# Reading an antibody interface on an HNH nuclease domain

The target is an HNH nuclease domain-containing protein from Actinomycetota.

Target sequence: MAEHRLVMARALGRALYEDEVVHHRNGHRTDNRLENLELWTTSHPSGQRIEDKVEFAVQILGRYAPDRLAQLLPEHDRGADDDHPHPCG

Starting antibody Fv, with heavy (HC) and light (LC) chains each numbered sequentially: VH: EVQLVQSGAEVKKPGESLRISCKGSGYNFTYYLIEWVRQMPGKGLEWMGDILSKYSRTNYSPSFQGHVTISADKSISTAYLQWSSLKASDTAMYYCARQESQTNFALGYWGQGTLVTVSS VL: DIVMTQTPLSLPVTPGEPASISCKSSQSLLLEGGGNIYLTWYLQKPGQSPQLLIYWASNRASGVPDRFSGSGSGTDFTLKISRVEAEDVGVYYCQNDLEIPTTFGQGTKLEIK

Structure prediction before any mutation:
């Protein structure tokens, strides 16, 4: 695992997913300061149908912004707290 | 100059709540891990967990998961360690520390420690 | 979890003599694919907060005298003091700095005979 991925993983408190790339903001690949790093994803919808894109949007929100996803769902469909051992998402 | 200044010593009874603080200065607080380390009387160092306030992400040692809460208020560059119900076994010195640099996780800067005494 | 084991736990030394402390990790601390070795050494002097001595197994922190040196590979690490001085008394800790939880060794108390 490259140093910039380790720095980002430690900052996020989790391992990085296979579809995650750590980008250097200034383009200098030896400058691994956290403030020069951005988390990017190579993931994309499984297809071009509207439901494929909606499903992708829900998956992205579930992974990266679960609170925002929870605000969009009806009350009875909402998942567990993000600190629980049984995460939804 | 990087400094970590902790809140003062505490004397509490079992079952009481407590929040102690660690104020960082001299650097951009949000880009550095703040880590909490416990030292029970006469014992070694134990890593309790850390927080990166830029992402509001905390990690806990399994030994402390569910017993303490680590948080931060980045607007005042302050990290917190909190108990909802103290036990006598929580009597210890508690240190906060900051990583040496954004790429070096070694703890280069340490607070002065907060002594917490929990007794009936 | 990576277990860090220090030996000895107590180290009486005559001033001016060398000292050596061993730290062993249950897993390699080398970053996969090349890079640094994530082993750190600290000294806690009596009544003080811990202070950083060595990072990445062999790099002295700023202000640390050159009589302190770190070495090792993978899972076996050594901290050496070439000539112990009175101000070196205290407890020495090694730490895994590669994986969470970032675990400490039990500590080695260095004292003057």

All structures and binding effects described here come from computation, not from experiment.

## Target Arg10 and the light-chain loops

The first variant combines HC Q99S, LC N36D and LC I100N. In the starting design, HC Gln99 has no lasting contact with the target, LC Asn36 grazes target Glu3, and LC Ile100 rests against target Arg10. The result is a large predicted loss. The variant cannot be placed reliably on the target, so no contacts show which mutation is responsible.

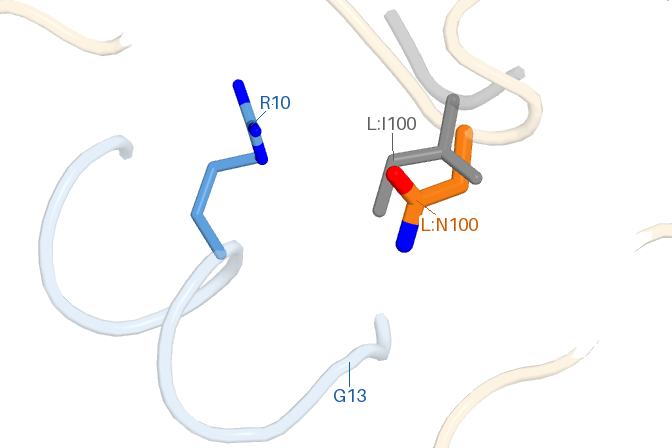
LC I100N, with the old side chain in gray, the new one in orange, and target Arg10 and Gly13 in blue. Dashes in these pictures mark polar contacts in a single prediction; the text counts only contacts that most of the models share.

LC G35D puts an acid in place of a CDR-L1 glycine that makes no consistent contact. It scores about level with the starting design, which remains the running best. The aspartate finds no partner either. Elsewhere, LC Leu98 settles against target Leu6, while HC Arg57 loses its hydrogen bond to the backbone of target Leu12.

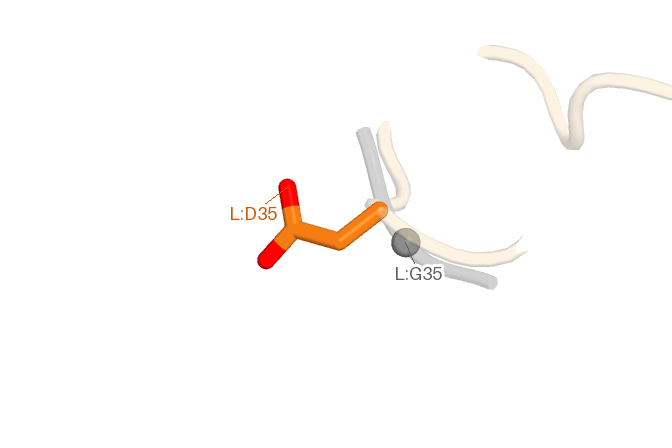
LC G35D, with no target residue near enough to be drawn.

Next come HC N28D, LC D97S and LC I100N. HC Asn28 has no regular partner, while LC Asp97 brushes target Arg10 and LC Ile100 packs against it. This variant is predicted to bind more weakly. LC Asn100 hydrogen-bonds to target Arg10, but HC Asp50 loses its salt bridge to that arginine, and HC Gln102 its bond to the backbone of target Glu35. The new contacts may not repay the lost ones, though the mutations' effects cannot be separated.

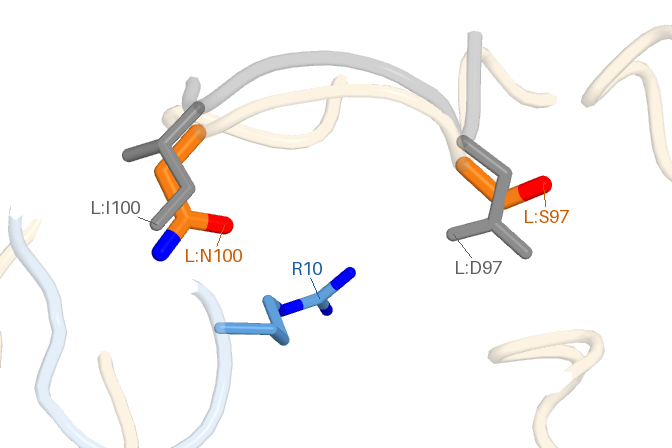
LC I100N and LC D97S beside target Arg10.

## Along the target's N-terminal helix

HC F105V shrinks a CDR-H3 phenylalanine that lies across target Leu6, Val7 and Arg10. This single mutation is expected to reduce affinity sharply, and no convincing complex emerges. Valine is also hydrophobic, but probably too short to span a turn of helix as the ring does.

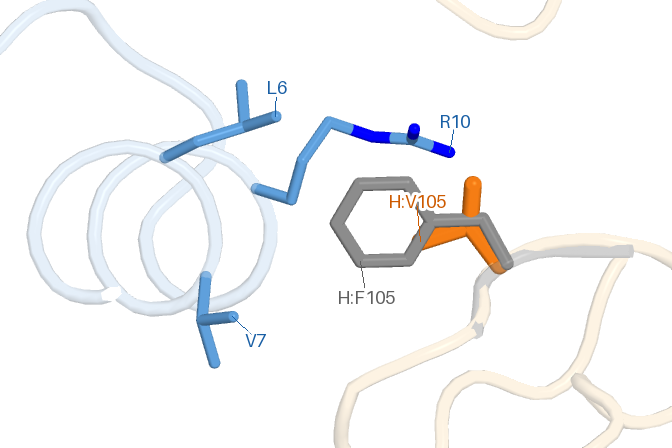
HC F105V with target Leu6, Val7 and Arg10.

HC L33K, LC N36S and LC Y38W replace a leucine against target Arg10, an asparagine skimming target Glu3 and a tyrosine against target Leu6. The variant scores far below the running best, with no dependable binding geometry. A lysine beside an arginine could be repulsive, but that idea is not tested alone.

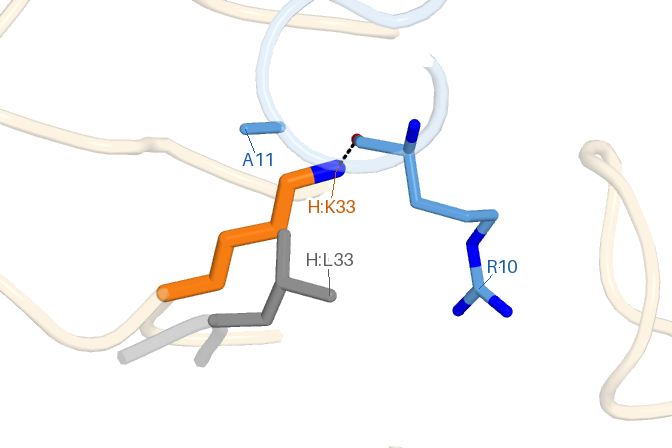
HC L33K near target Arg10 and Ala11.

Another variant brings together HC Y55D, HC T103Y and LC D97A. HC Tyr55 covers target Met8, Ala11 and Leu12, HC Thr103 meets target Val7 and Asn32, and LC Asp97 just reaches target Arg10. The combination is predicted to destabilize the complex greatly, and its placement is uncertain. Aspartate seems a poor match for a hydrophobic patch, although the other mutations may contribute.

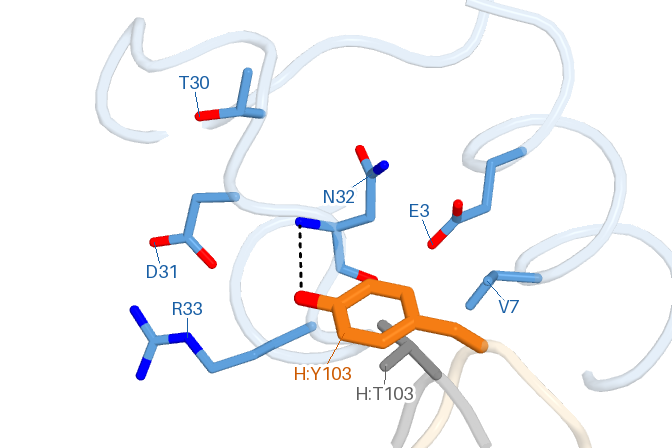
HC T103Y among target Glu3, Val7, Asn32, Arg33 and their neighbors.

LC L31F, LC E32D and LC L98H sit at the start of the helix. LC Leu31 touches target Met1 and Leu6, LC Glu32 shares a backbone-to-backbone hydrogen bond with target Met1, and LC Leu98 grazes target Leu6. A large predicted loss follows. Bulkier rings might crowd this corner, but without a trustworthy structure that is only a guess.

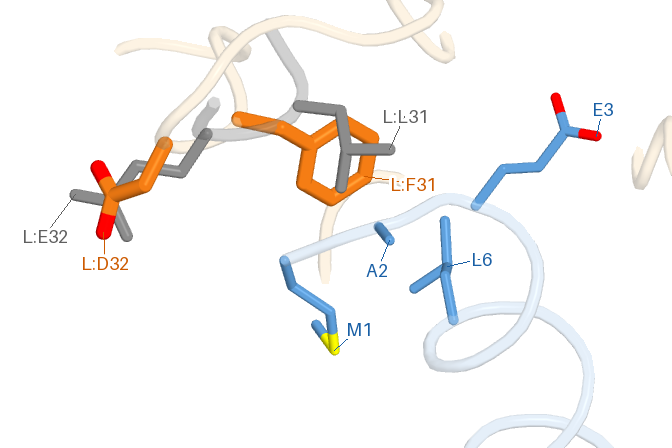
LC L31F and LC E32D laid onto the earlier design's pose, with target Met1, Ala2, Glu3 and Leu6.

HC D50F, LC L31P and LC I100E alter an aspartate salt-bridged to target Arg10, the leucine on target Met1 and Leu6, and the isoleucine on target Arg10. The variant is predicted to bind far more weakly and adopts no clear pose. Removing an arginine's charge partner and constraining a loop with proline are both plausible costs.

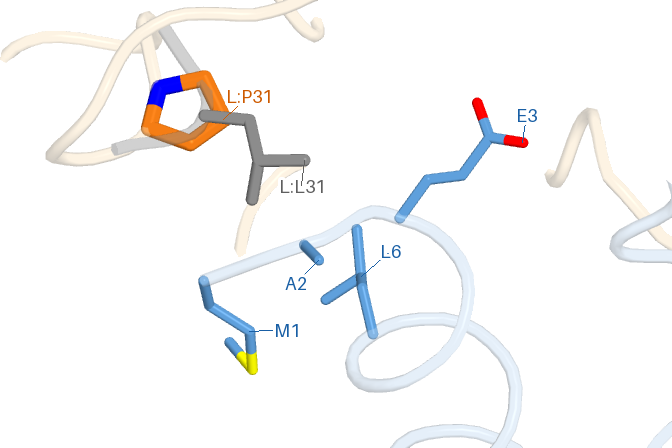
LC L31P laid onto the earlier design's pose, beside target Met1, Ala2, Glu3 and Leu6.

## The heavy-chain loops and their neighbors

Still on the starting design, HC N28D and HC E100D change two residues without lasting target contacts, while LC I100N replaces the isoleucine on target Arg10. This is a predicted gain, and all three mutations carry forward in the new running best.

The antibody shifts on the target. HC Tyr31 leaves target Leu34 to lie against target Arg25 and hydrogen-bond to target Glu38, and HC Tyr32 bonds to target Glu35. Target Arg10 loses its packing with HC Leu33 and its salt bridge with HC Glu35, and LC Asn100 only brushes it. Neither new aspartate engages the target, so the benefit probably comes through the repositioning, with no single mutation earning the credit.

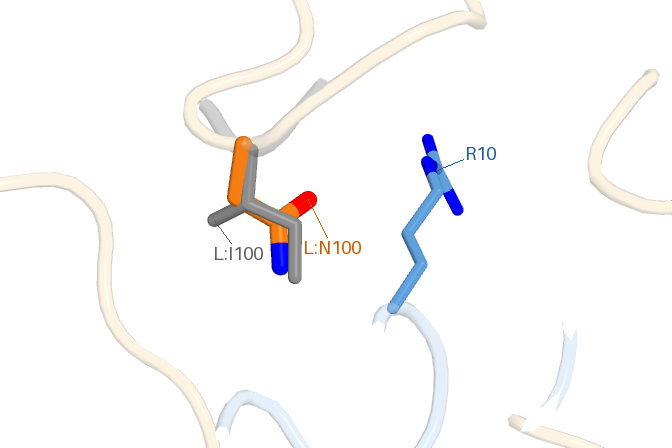
LC I100N beside target Arg10, with the old binder laid onto the new pose.

HC Y55F removes just a hydroxyl. In the running best, this tyrosine packs against target Met8, Leu12 and Leu39 and hydrogen-bonds to the backbone of that last residue. The mutation is expected to reduce affinity greatly. Phenylalanine keeps only target Leu12, the pose moves, and hydrogen bonds vanish between HC Tyr31 and target Glu38 and between HC Asn104 and the backbone of target Leu34. The hydroxyl likely anchors the ring and helps position the wider interface.

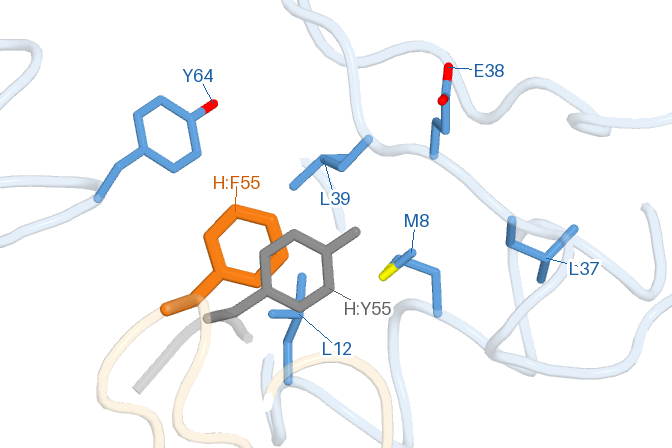
HC Y55F with target Met8, Leu12, Leu37, Glu38, Leu39 and Tyr64.

HC Y32F and HC L33H now accompany HC Y55F. HC Tyr32 hydrogen-bonds to target Glu35, HC Leu33 sits on target Ala11 and Leu34, and HC Tyr55 has the contacts just described. The trio scores far below the running best and yields no reliable complex. Losing the HC Tyr55 hydroxyl could be enough, so the other two mutations cannot be judged.

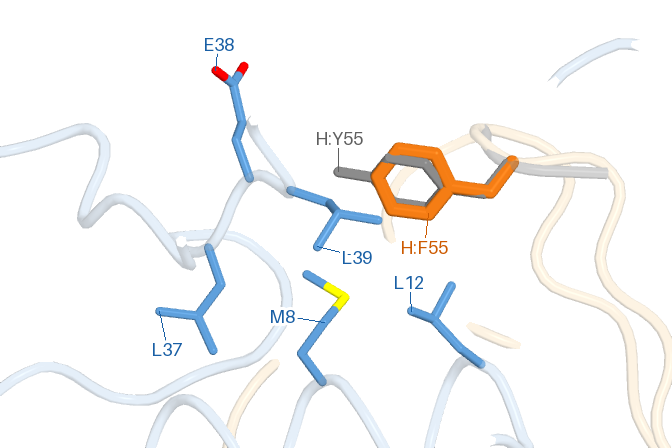
HC Y55F laid onto the earlier design's pose, near target Met8, Leu12 and Leu37 through Leu39.

HC Y31R, HC L33F and LC N36Q replace the tyrosine at target Arg25, Glu35 and Glu38, the leucine at target Ala11 and Leu34, and an asparagine now hydrogen-bonded to target Glu3. The predicted loss is large. The antibody docks differently, with HC Arg31 salt-bridged to target Glu3 and HC Phe33 on target Leu6 and Arg10. These attractive-looking contacts apparently cannot make up for the arrangement they displace.

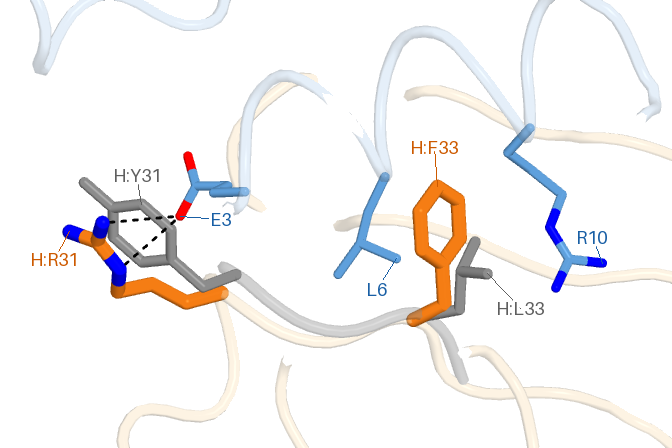
HC Y31R and HC L33F with target Glu3, Leu6 and Arg10, the old binder laid onto the new pose.

HC Y31D and HC Y55F revisit those two tyrosines alongside HC R57Y. HC Arg57 bonds to the backbone of target Leu12 and leans on both that residue and the like-charged target Arg14. This variant is predicted to bind much more weakly. HC Asp31 forms a salt bridge with target Arg25, and HC Tyr57 hydrogen-bonds to target Arg14 and the backbone of target Arg63. But HC Phe55 again holds only target Leu12, and HC Asn104 again loses its bond to target Leu34, suggesting that the new bonds cannot offset the missing anchor.

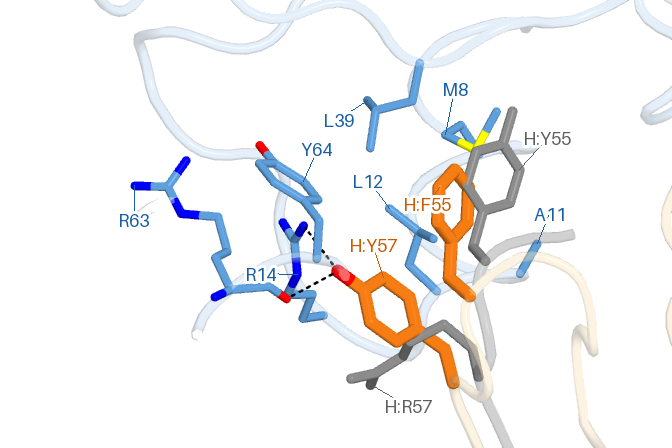
HC R57Y and HC Y55F among target Met8, Ala11, Leu12, Arg14, Leu39, Arg63 and Tyr64.

## Where both chains face the target

HC Q99S shortens a glutamine in glancing contact with target Leu34. Predicted binding is essentially unchanged, and the mutation is not kept. Serine has no regular partner, and HC Asn104 stops packing against target Leu34, apparently at little cost.

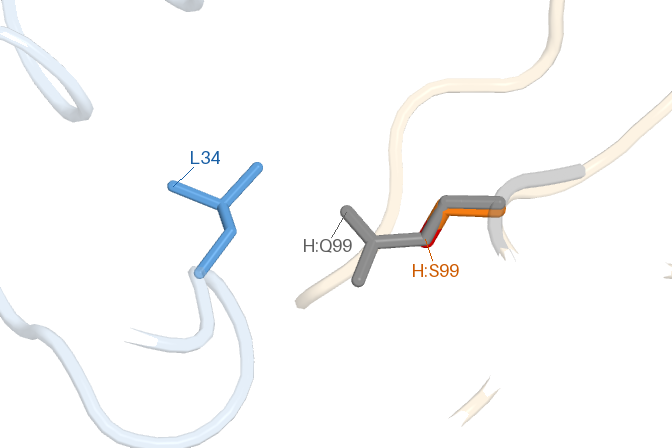
HC Q99S near target Leu34.

HC Y55H, HC N59H and LC Y38M change three hydrogen-bonding residues, whose target partners are the Leu39 backbone, the Ala11 backbone and Glu3, respectively. Together they are predicted to destabilize the complex severely, leaving its geometry unresolved. Histidine may be too short to stand in for HC Tyr55, though the blame could be shared.

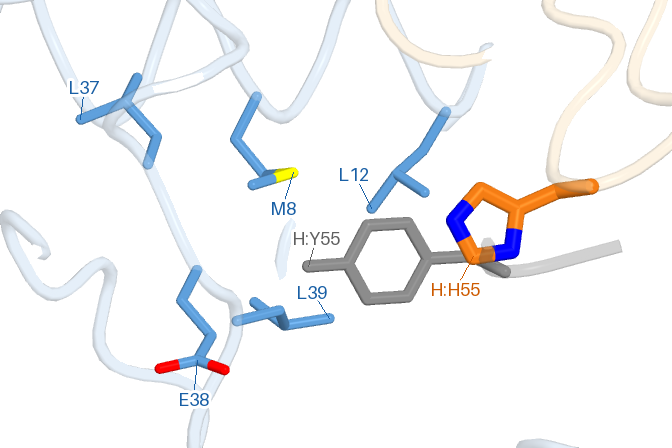
HC Y55H with target Met8, Leu12, Leu37, Glu38 and Leu39.

LC D97S replaces an aspartate that hydrogen-bonds to target Arg10 through its own backbone. The mutation is expected to enhance affinity and joins the running best. Serine keeps the backbone bond, while LC Asn36 and LC Tyr38 lose their bonds to target Glu3, so the contacts do not explain the gain. The same mutation was part of an earlier predicted loss, so its value may depend on the surrounding sequence and pose.

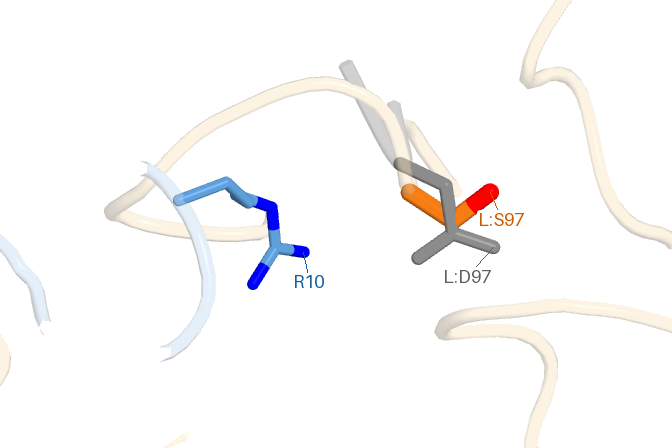
LC D97S beside target Arg10.

## What this target wants from a binder

The best design overall carries HC N28D, HC E100D, LC D97S and LC I100N. It is predicted to bind far more tightly than the start, with a confidently modelled interface.

Final sequence: VH: EVQLVQSGAEVKKPGESLRISCKGSGYDFTYYLIEWVRQMPGKGLEWMGDILSKYSRTNYSPSFQGHVTISADKSISTAYLQWSSLKASDTAMYYCARQDSQTNFALGYWGQGTLVTVSS VL: DIVMTQTPLSLPVTPGEPASISCKSSQSLLLEGGGNIYLTWYLQKPGQSPQLLIYWASNRASGVPDRFSGSGSGTDFTLKISRVEAEDVGVYYCQNSLENPTTFGQGTKLEIK

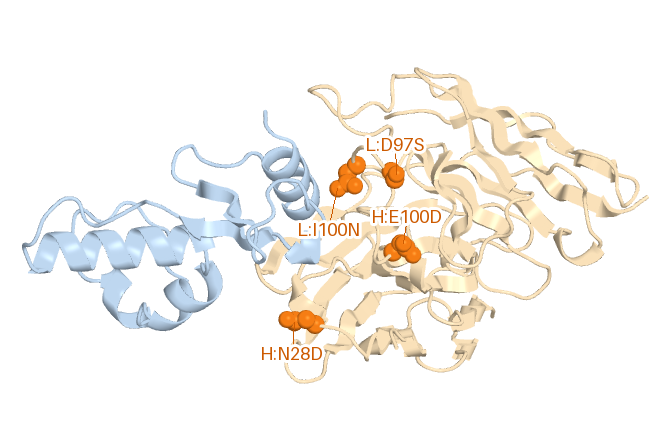
The whole final complex, with the target in pale blue, the binder in pale orange and side chains that differ from the start as orange spheres.

The predictions favor an interface carried by heavy-chain aromatics. The clearest need is tyrosine at HC 55, with its ring on target Met8, Leu12 and Leu39 and its hydroxyl available to the target backbone. HC 105 favors a large hydrophobic ring over target Val7, Arg10 and Ala11, judging from the valine variant of the starting design. HC Tyr31 and HC Tyr32 supply hydrogen bonds to target Glu38 and Glu35, and HC Leu33 and HC Leu52 cover target Ala11, though none of these is tested alone. Polar HC Arg57, HC Asn59 and HC Asn104 bond to exposed target backbone.

On the light chain, the modelled interface favors neutral hydrogen-bond partners for target Arg10: LC Asn100 and the backbones of LC Ser97 and LC Leu98. LC Leu31 adds packing against target Glu3 and Leu6.

The predictions argue against shrinking HC Phe105, removing the HC Tyr55 hydroxyl, or trading established aromatic contacts for a new salt bridge. They favor modest changes around an intact set of aromatic side chains.